Editing a nanobody against a Parabacteroides DUF4248 protein

The starting design was a 126-residue nanobody that sat with all three of its binding loops against the target, a DUF4248 domain-containing protein from Parabacteroides. Every structure and every effect on binding described here was computed with a model, and none was measured.

The target sequence: MEQKAFVIRAYGVGELAGLYNPHLSHRGAVMQLRRWINHHGILKEKLAALGYHPGIRCFTPKQVACIVEHLGEP

The starting nanobody: QVQLVESGGGLVQAGDSLRLSCAASGRIDIIFAVAWFRQAPGKEREFVAAIRWTVGSTYYADSVRGRFTISKDNAKNTVNLRMNSLKSEDTAIYYCAALEGPDVALIRRADAYDYWGQGTQVTVSS

Structure prediction before any mutation:
């Protein structure tokens, strides 16, 4: 089966984290994605301007596009 | 915090193949990508290939695309570079480097990499 193309849309935080790190546990994948956001340099601020805060449960399509711009597609 | 040890360099003839290995240890959980760079005498370090540590995506310089293959052995935390169809212009010191800063725009930039190995010499004679 061919891998599906990644689509820019809303994703649950755990859903997107699991796509980036499918071999980590759910908690591990979420922690790694948050670590990348926090250590990037500008990504956290760009996401905050789009409504991000550490307590959100879902990323909006604009937030997902911003993440993919810097971290690449999963 | 991350140590990288290269191996596998040597003297080969044009057209030969060679495999380089880079063993990573220490705080490997912080690695975003591992890359190979090379530096010939009198030239700047040049990007060769990279692999995302956990995602697995690969990146290649145009000059090596189709000839070199980068891969990762997850059990051994080792990144391998298989170099086929070697040319004299591939002669260089090859460096393994690890990127902590999580941005794909940094993957090809030597000045963005945080941890470096000692280098291994690859010499391709004609």
């Amino acid at each position: 089966m061919e891998q599906k193309a990644f689509v820019i849309r809303a994703y649950g935080v755990g859903e997107l984290a699991g796509l980036y790190n499918p071999h980590l546990s759910h908690r591990g994948a979420v922690m790694q994605l948050r670590r990348w956001i926090n250590h990037h340099g500008i990504l956290k601020e760009k996401l905050a301007a789009l409504g991000y805060h550490p307590g959100i449960r879902c990323f909006t399509p604009k937030q997902v596009a911003c993440i993919v711009e810097h971290l690449g597609e999963p | 915090q991350v140590q990288l040890v290269e191996s596998g360099g040597g003297l080969v003839q044009a057209g030969d193949s060679l495999r380089l290995s880079c063993a990573a240890s220490g705080r490997i959980d912080i690695i975003f990508a591992v890359a190979w760079f090379r530096q010939a005498p009198g030239k700047e370090r040049e990007f060769v290939a990279a692999i995302r540590w956990t995602v697995g995506s690969t990146y290649y310089a145009d000059s090596v695309r189709g000839r070199f293959t980068i891969s990762k052995d997850n059990a051994k935390n080792t990144v391998n570079l298989r170099m086929n169809s070697l040319k004299s212009e591939d002669t260089a010191i090859y460096y393994c480097a690890a990127l902590e800063g999580p941005d794909v725009a940094l993957i090809r930039r030597a000045d963005a990499y945080d941890y470096w190995g000692q280098g291994t010499q690859v010499t391709v004679s004609s």

Residues are numbered sequentially along each chain, without an antibody numbering scheme. In the nanobody's CDR1, Asp29 and Ile30 met the target's Arg35, while Phe32 rested on the target's Trp36 and Leu71. In CDR2, Arg52 hydrogen-bonded to the backbone of target Leu71, Thr54 bonded to target Asn21, and Val55 lay against target Tyr20. In CDR3, Pro102 touched the target's Trp36, His39 and His40, and Asp103 hydrogen-bonded to its His40 and His70. The binder's Val104 paired backbone to backbone with target His70 and covered Leu71 and Gly72.

Each round edited the nanobody and compared the result with the best design so far, which we will call the reference.

1. The first round changed Ser57 to Arg and Asp103 to Ser. For this variant, predicted affinity improved greatly. Ser57 had made no lasting contact, but the arginine reached from CDR2 to the target's Gln3 and Lys4, lay against its terminal Pro74 and formed a salt bridge with its Glu73. Ser103 kept a hydrogen bond to target His40 and let go of His70. This round alone could not divide the credit, and both edits entered the reference.

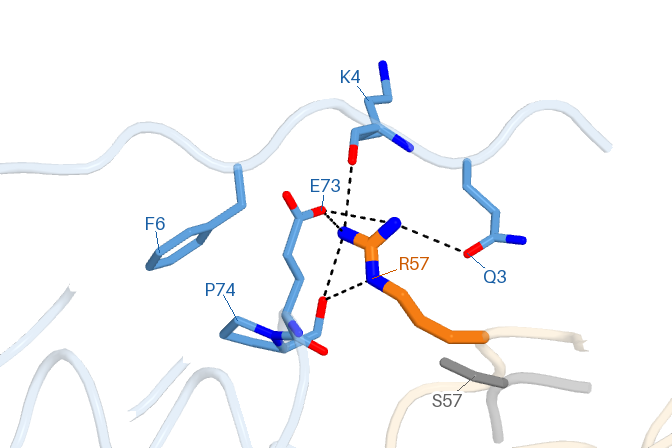
Ser57 to Arg beside target Gln3, Lys4, Glu73 and Pro74, with the old side chain gray, the new one orange and the target's residues blue. Here and below, any dashes link polar atoms that lie close in one sampled model; some don't hold up in repeat predictions, and the text doesn't count them.

2. If Arg52 was changed to Tyr, the binder was predicted to bind far worse. The arginine had hydrogen-bonded to the target backbone at Leu71 and Glu73, and with tyrosine the model could not place the binder reliably. A guanidinium group can donate to several carbonyls at once, which a single hydroxyl on a rigid ring probably could not imitate.

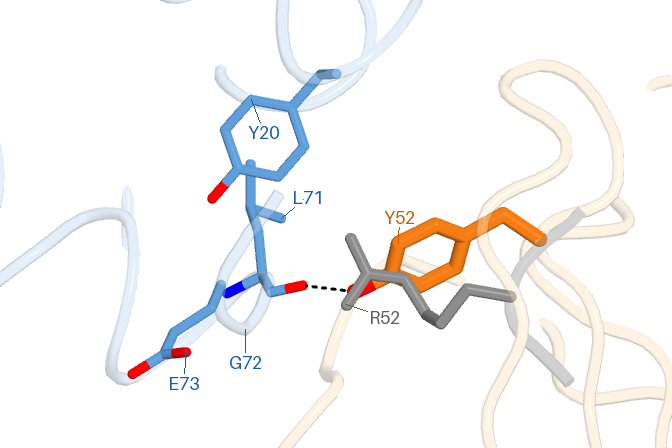
Arg52 to Tyr, with target Tyr20, Leu71, Gly72 and Glu73.

3. Given Arg57 to Ala, the model expected greatly diminished binding. Alanine had no stable hold on the target, so the salt bridge to Glu73 and the bonds to both ends of the target chain disappeared. This isolated the arginine's value and suggested that it had supplied much of the first round's gain.

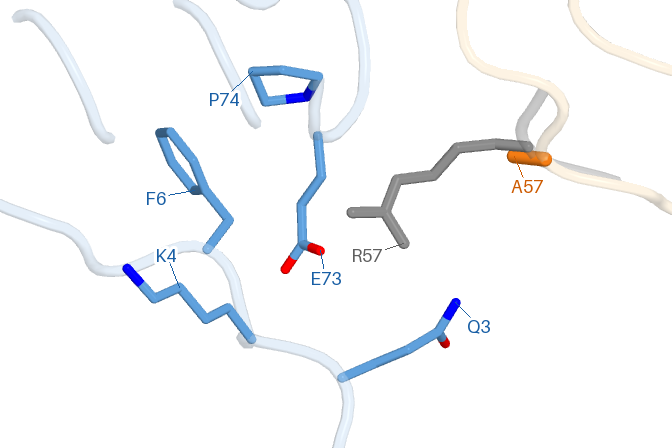
Arg57 to Ala, with target Gln3, Lys4, Glu73 and Pro74.

4. The computed binding call for Ser103 to Gln was a gain. This CDR3 residue traded its hydrogen bond to target His40 for packing against target His70. The longer neutral side chain plausibly offered more surface to the histidine ring, and Gln103 joined the reference.

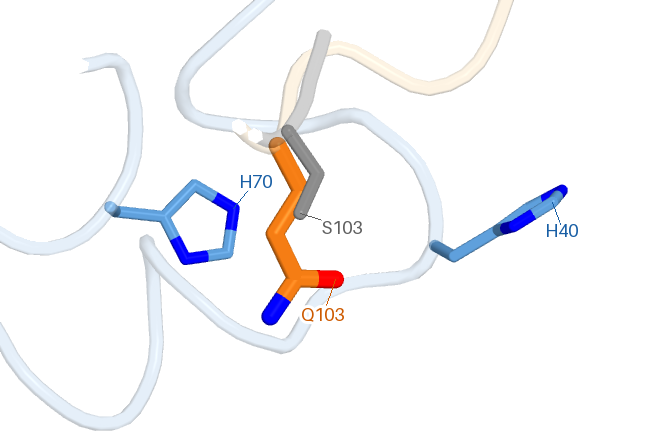
Ser103 to Gln, with target His40 and His70.

5. As for Gln103 to Lys, it sharply weakened predicted affinity. Lysine left target His70 and turned to His40, lying against it and bonding to its backbone. Those new contacts evidently did not compensate, perhaps because a positive charge suited this pair of histidines poorly. Glutamine stayed.

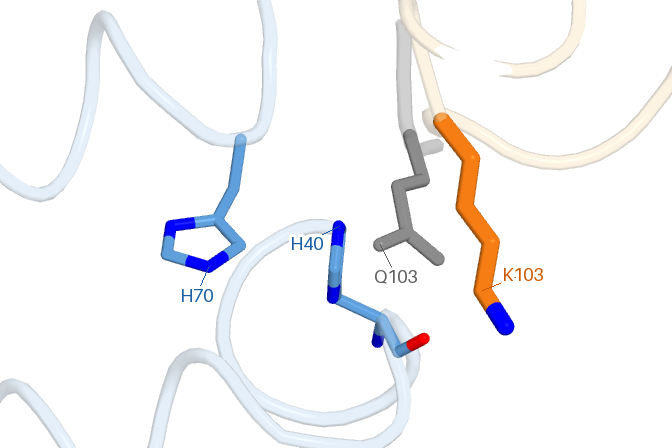
Gln103 to Lys, with target His40 and His70.

6. For the Gly56 to His variant, modelled affinity improved. Glycine had made no consistent contact from this CDR2 position, and histidine only grazed target Gln3. Next door, the binder's Arg57 regained packing against Gln3 but lost its bond to the backbone of target Glu73. These small shifts did not clearly explain the gain. His56 was carried forward.

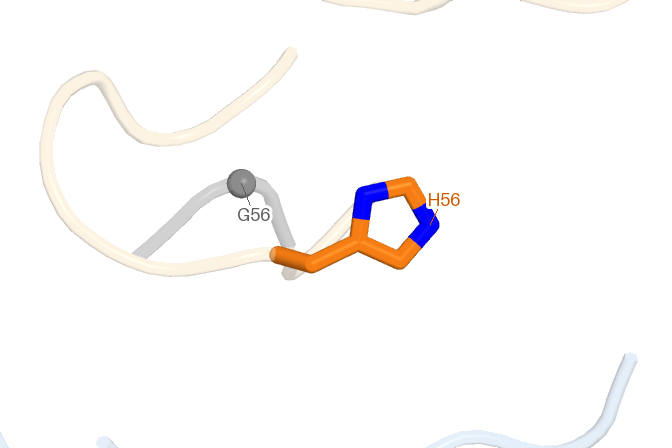
Gly56 to His, with no target residue near enough to be drawn.

7. When Arg52 to Tyr was made again, now alongside Gln103 and His56, the binder was expected to bind far worse. The reference still had the arginine's bonds to the backbone of target Leu71 and Glu73, and the variant again lacked a dependable pose. The intervening gains had not made this swap tolerable.

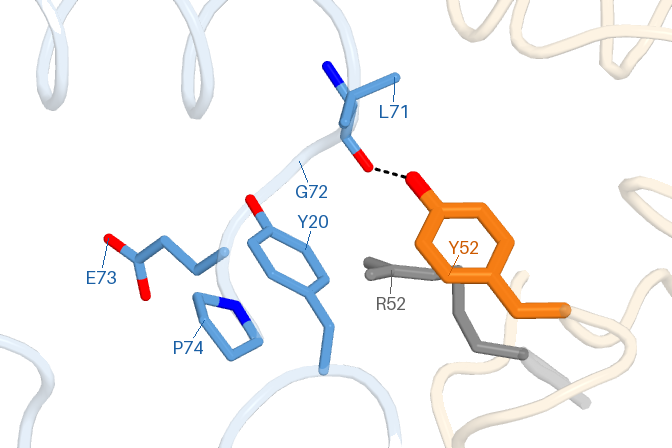
Arg52 to Tyr, with target Tyr20 and Leu71 through Pro74.

8. Given Val104 to Ile, the model expected diminished binding. Isoleucine kept the backbone pairing between CDR3 and target His70, still covered Leu71 and Gly72, and even added packing on His70. The contacts therefore did not account for the loss, although the extra carbon may have crowded a snug site. Valine was retained.

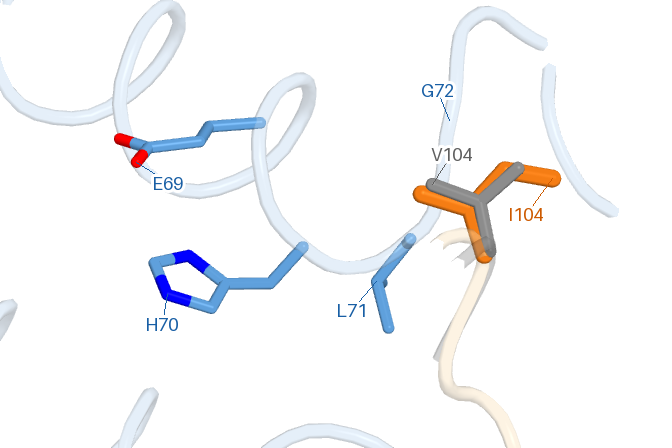
Val104 to Ile, with target Glu69, His70, Leu71 and Gly72.

9. The predicted call for Arg52 to Asn together with Val104 to Thr was a large loss. Both original residues had gripped the target around Leu71, and the variant had no trustworthy placement. One edit shortened a hydrogen-bond donor and the other made a nonpolar contact polar, so either could have been responsible.

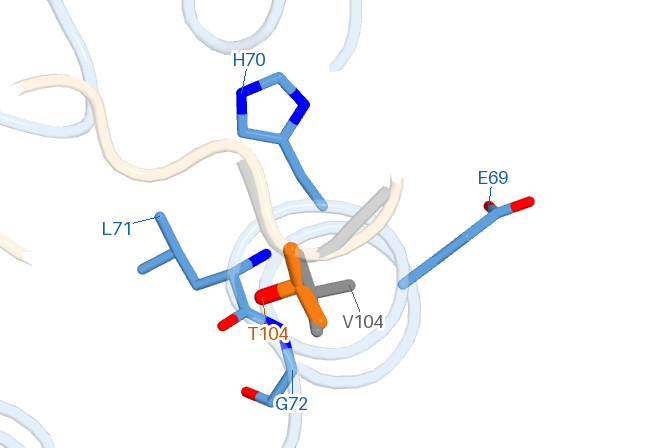
Val104 to Thr, with the variant laid onto the earlier design's pose beside target Glu69 through Gly72.

10. Thr54 to Ser, paired with Arg57 to Leu, greatly weakened computed affinity. Thr54 had bonded to the backbone of target Tyr20 and leaned on Asn21, while Arg57 had held the salt bridge to target Glu73. No convincing complex emerged. Leucine could not supply that charge, but the serine's share of the loss remained unknown.

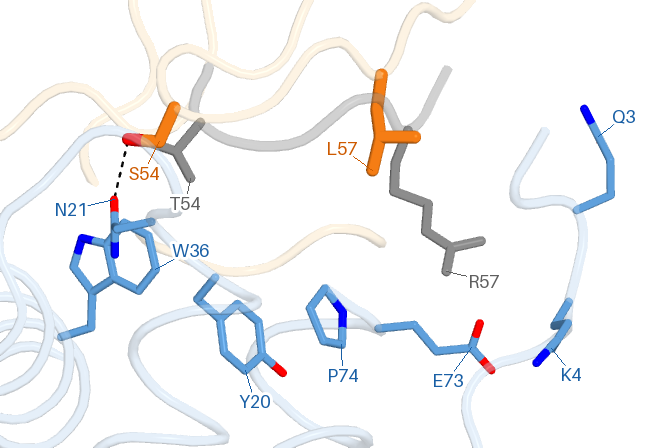
Thr54 to Ser and Arg57 to Leu, with target Gln3, Tyr20, Asn21, Glu73 and Pro74.

11. For the variant with Val104 to Thr alone, predicted affinity declined steeply, and the pose became uncertain. Threonine has nearly the shape of valine, with a hydroxyl replacing one methyl. The likely lesson was that the patch formed by target Leu71 and Gly72 favored a nonpolar partner, since burying a hydroxyl is costly unless it finds a hydrogen bond.

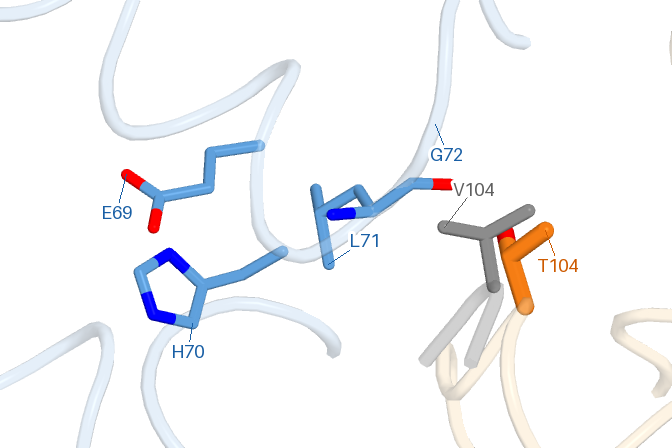
Val104 to Thr, with target Glu69, His70, Leu71 and Gly72.

12. If Thr54 was changed to Val, the binder was predicted to bind far worse. This was the reverse chemical swap, and it too left the model unsure where the binder sat. Threonine had hydrogen-bonded to the backbone of target Tyr20 beside Asn21, so here the hydroxyl appeared to be the part that mattered.

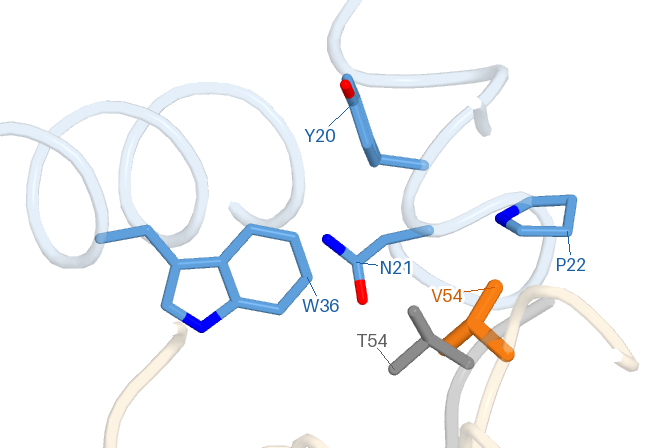
Thr54 to Val, with target Tyr20, Asn21, Pro22 and Trp36.

13. Given Pro102 to Tyr, the model expected much weaker binding. Tyrosine still touched target Trp36 and His39, but the backbone hydrogen bond that proline had made to target His70 was gone. The binder's Phe32 also lost contact with Trp36. The bulky ring may have displaced its neighbor, or CDR3 may have needed proline's rigidity.

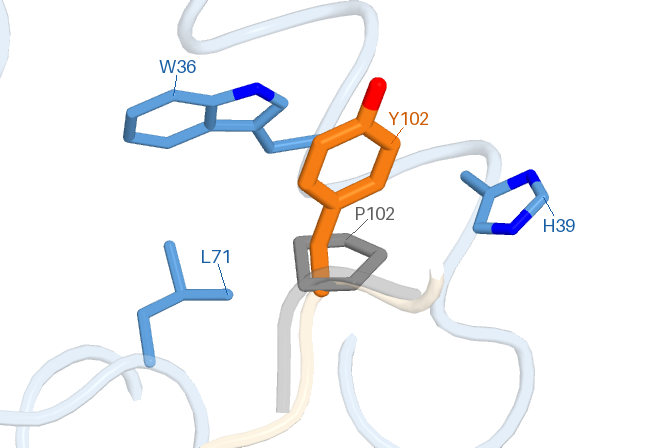
Pro102 to Tyr, with target Trp36, His39 and Leu71.

14. The computed call for Val55 to Leu was essentially no change. Both side chains lay against target Tyr20 and Pro74. The binder's Thr54 gained a bond to target Asn21, while Arg52 lost its bond to target Glu73 and Arg57 released target Gln3 and Lys4. The site seemed to have room for a larger aliphatic group without rewarding it, and the reference kept valine.

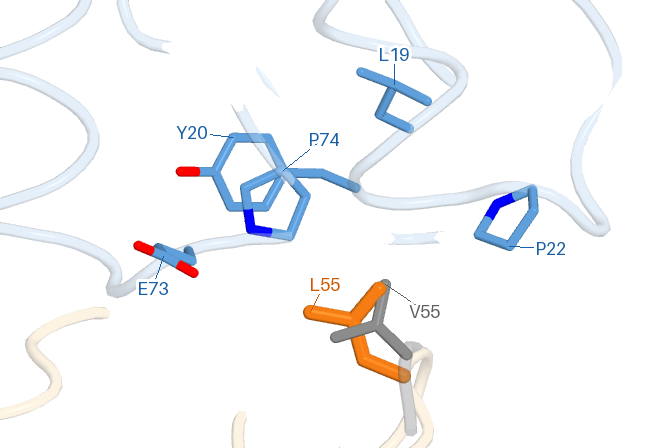
Val55 to Leu, with target Leu19, Tyr20, Pro22 and Pro74.

15. Turning to CDR1, Phe32 to Ser severely weakened predicted affinity. The phenyl ring had covered target Trp36 and Leu71, and without it the model found no reliable arrangement. A small polar side chain presumably left that hydrophobic surface unfilled.

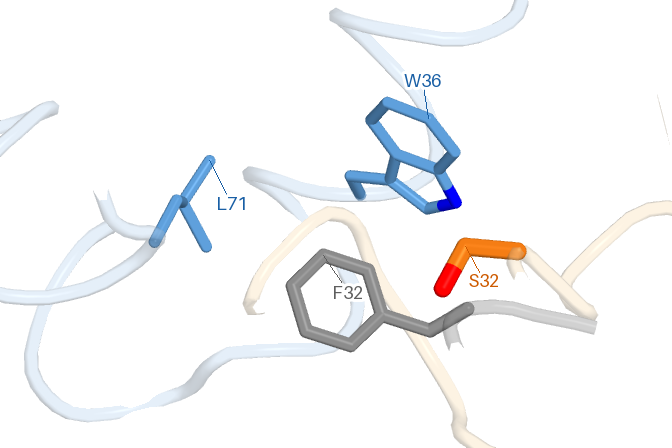
Phe32 to Ser, with target Trp36 and Leu71.

16. For the variant combining Arg52 to His and Thr54 to Ile, modelled affinity fell sharply. The original pair had bonded to the target backbone at Leu71, Glu73 and Tyr20, and the new pair gave no credible pose. Histidine lacked arginine's reach and isoleucine lacked a hydroxyl, but their effects could not be separated.

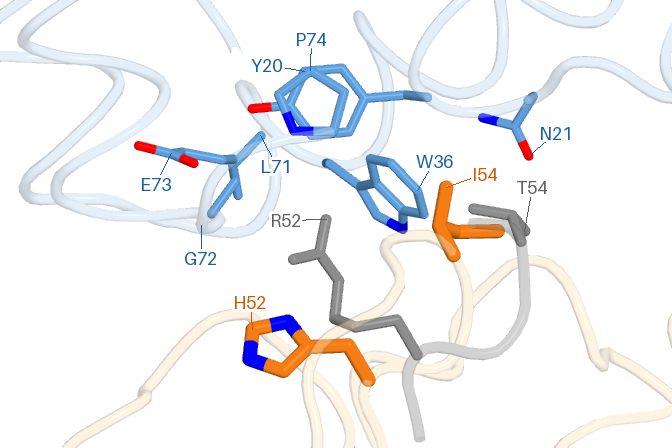
Arg52 to His and Thr54 to Ile, with target Tyr20, Asn21, Leu71 and Glu73.

17. When Thr54 to Ile and Arg57 to Ser were made together, the binder was expected to bind far worse. Its position was left unresolved. The edits removed the groups that had engaged the target's Tyr20 backbone and Glu73 charge, and earlier single edits suggested that either removal could be costly.

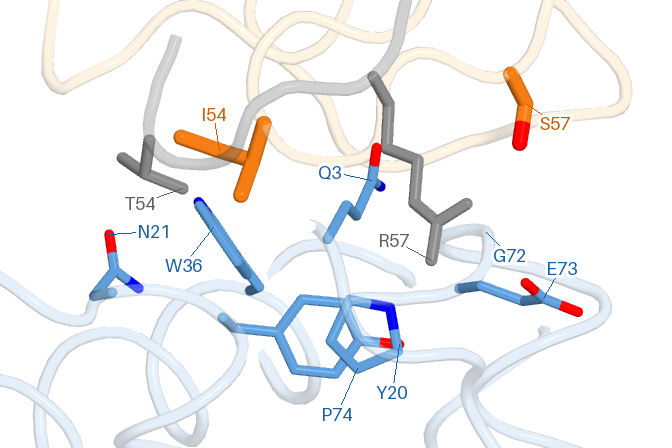
Thr54 to Ile and Arg57 to Ser, with target Gln3, Tyr20, Asn21 and Glu73.

18. Given Ile30 to Val with Arg52 to His, the model expected greatly reduced binding, and it could not settle on a pose. Ile30 had only brushed target Arg35, whereas Arg52 had held the target backbone at Leu71 and Glu73. That made the arginine the likelier cause, though neither edit was tested alone.

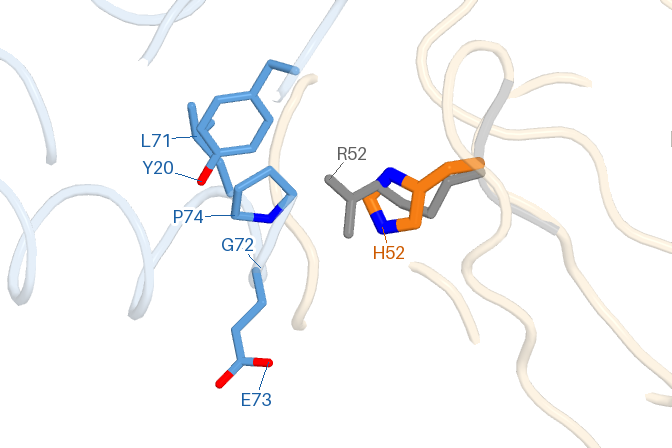
Arg52 to His, with target Tyr20, Leu71, Gly72 and Glu73.

19. The predicted binding call for Val104 to Ser was a large loss. Valine had paired with the backbone of target His70 and covered Leu71 and Gly72, while the serine variant could not be placed with confidence. Being both smaller and polar, serine probably gave up that nonpolar packing.

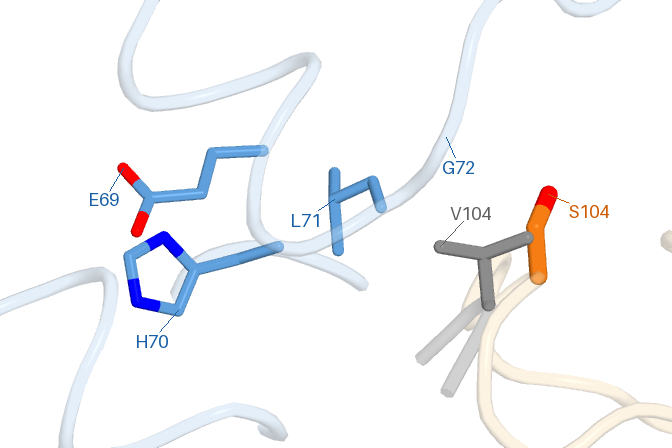
Val104 to Ser, with target Glu69, His70, Leu71 and Gly72.

The best design overall was the reference established in round 6, which differed from the start by Gly56 to His, Ser57 to Arg and Asp103 to Gln. It was predicted to bind far better than the starting nanobody, with a confidently modelled interface.

Its sequence: QVQLVESGGGLVQAGDSLRLSCAASGRIDIIFAVAWFRQAPGKEREFVAAIRWTVHRTYYADSVRGRFTISKDNAKNTVNLRMNSLKSEDTAIYYCAALEGPQVALIRRADAYDYWGQGTQVTVSS

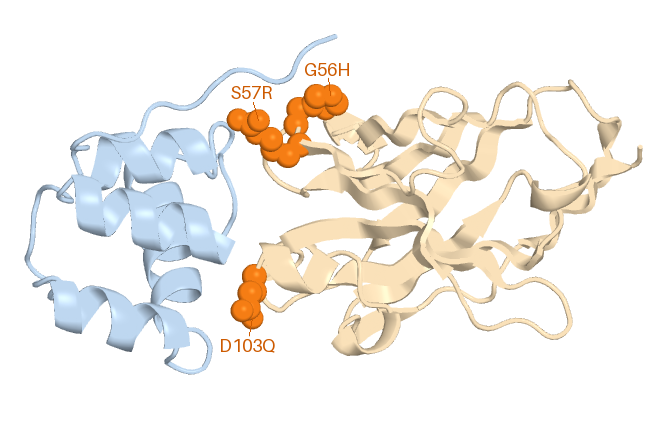
The whole final complex, with the target pale blue, the binder pale orange and the side chains that differ from the start as orange spheres.

So what did this target want? The predictions favored a binder that gripped the target's last residues, His70 through Pro74, with long positive side chains in CDR2: Arg52 for the exposed backbone, and Arg57 for Glu73 and both chain ends. They also favored the hydroxyl of binder Thr54 against the backbone of target Tyr20, with either valine or leucine at binder position 55. Histidine at 56 helped for reasons that remained unclear.

Around the target's Trp36 and Leu71, the model preferred close nonpolar packing from the binder's aromatic Phe32, compact Pro102 and Val104, with a neutral Gln103 against target His70. The predictions argued against replacing either arginine, removing the hydroxyl at 54, trading the ring at 32 for a small polar group, or placing tyrosine at 102 or lysine at 103. At binder position 104, a larger side chain cost predicted affinity, and a polar one cost much more.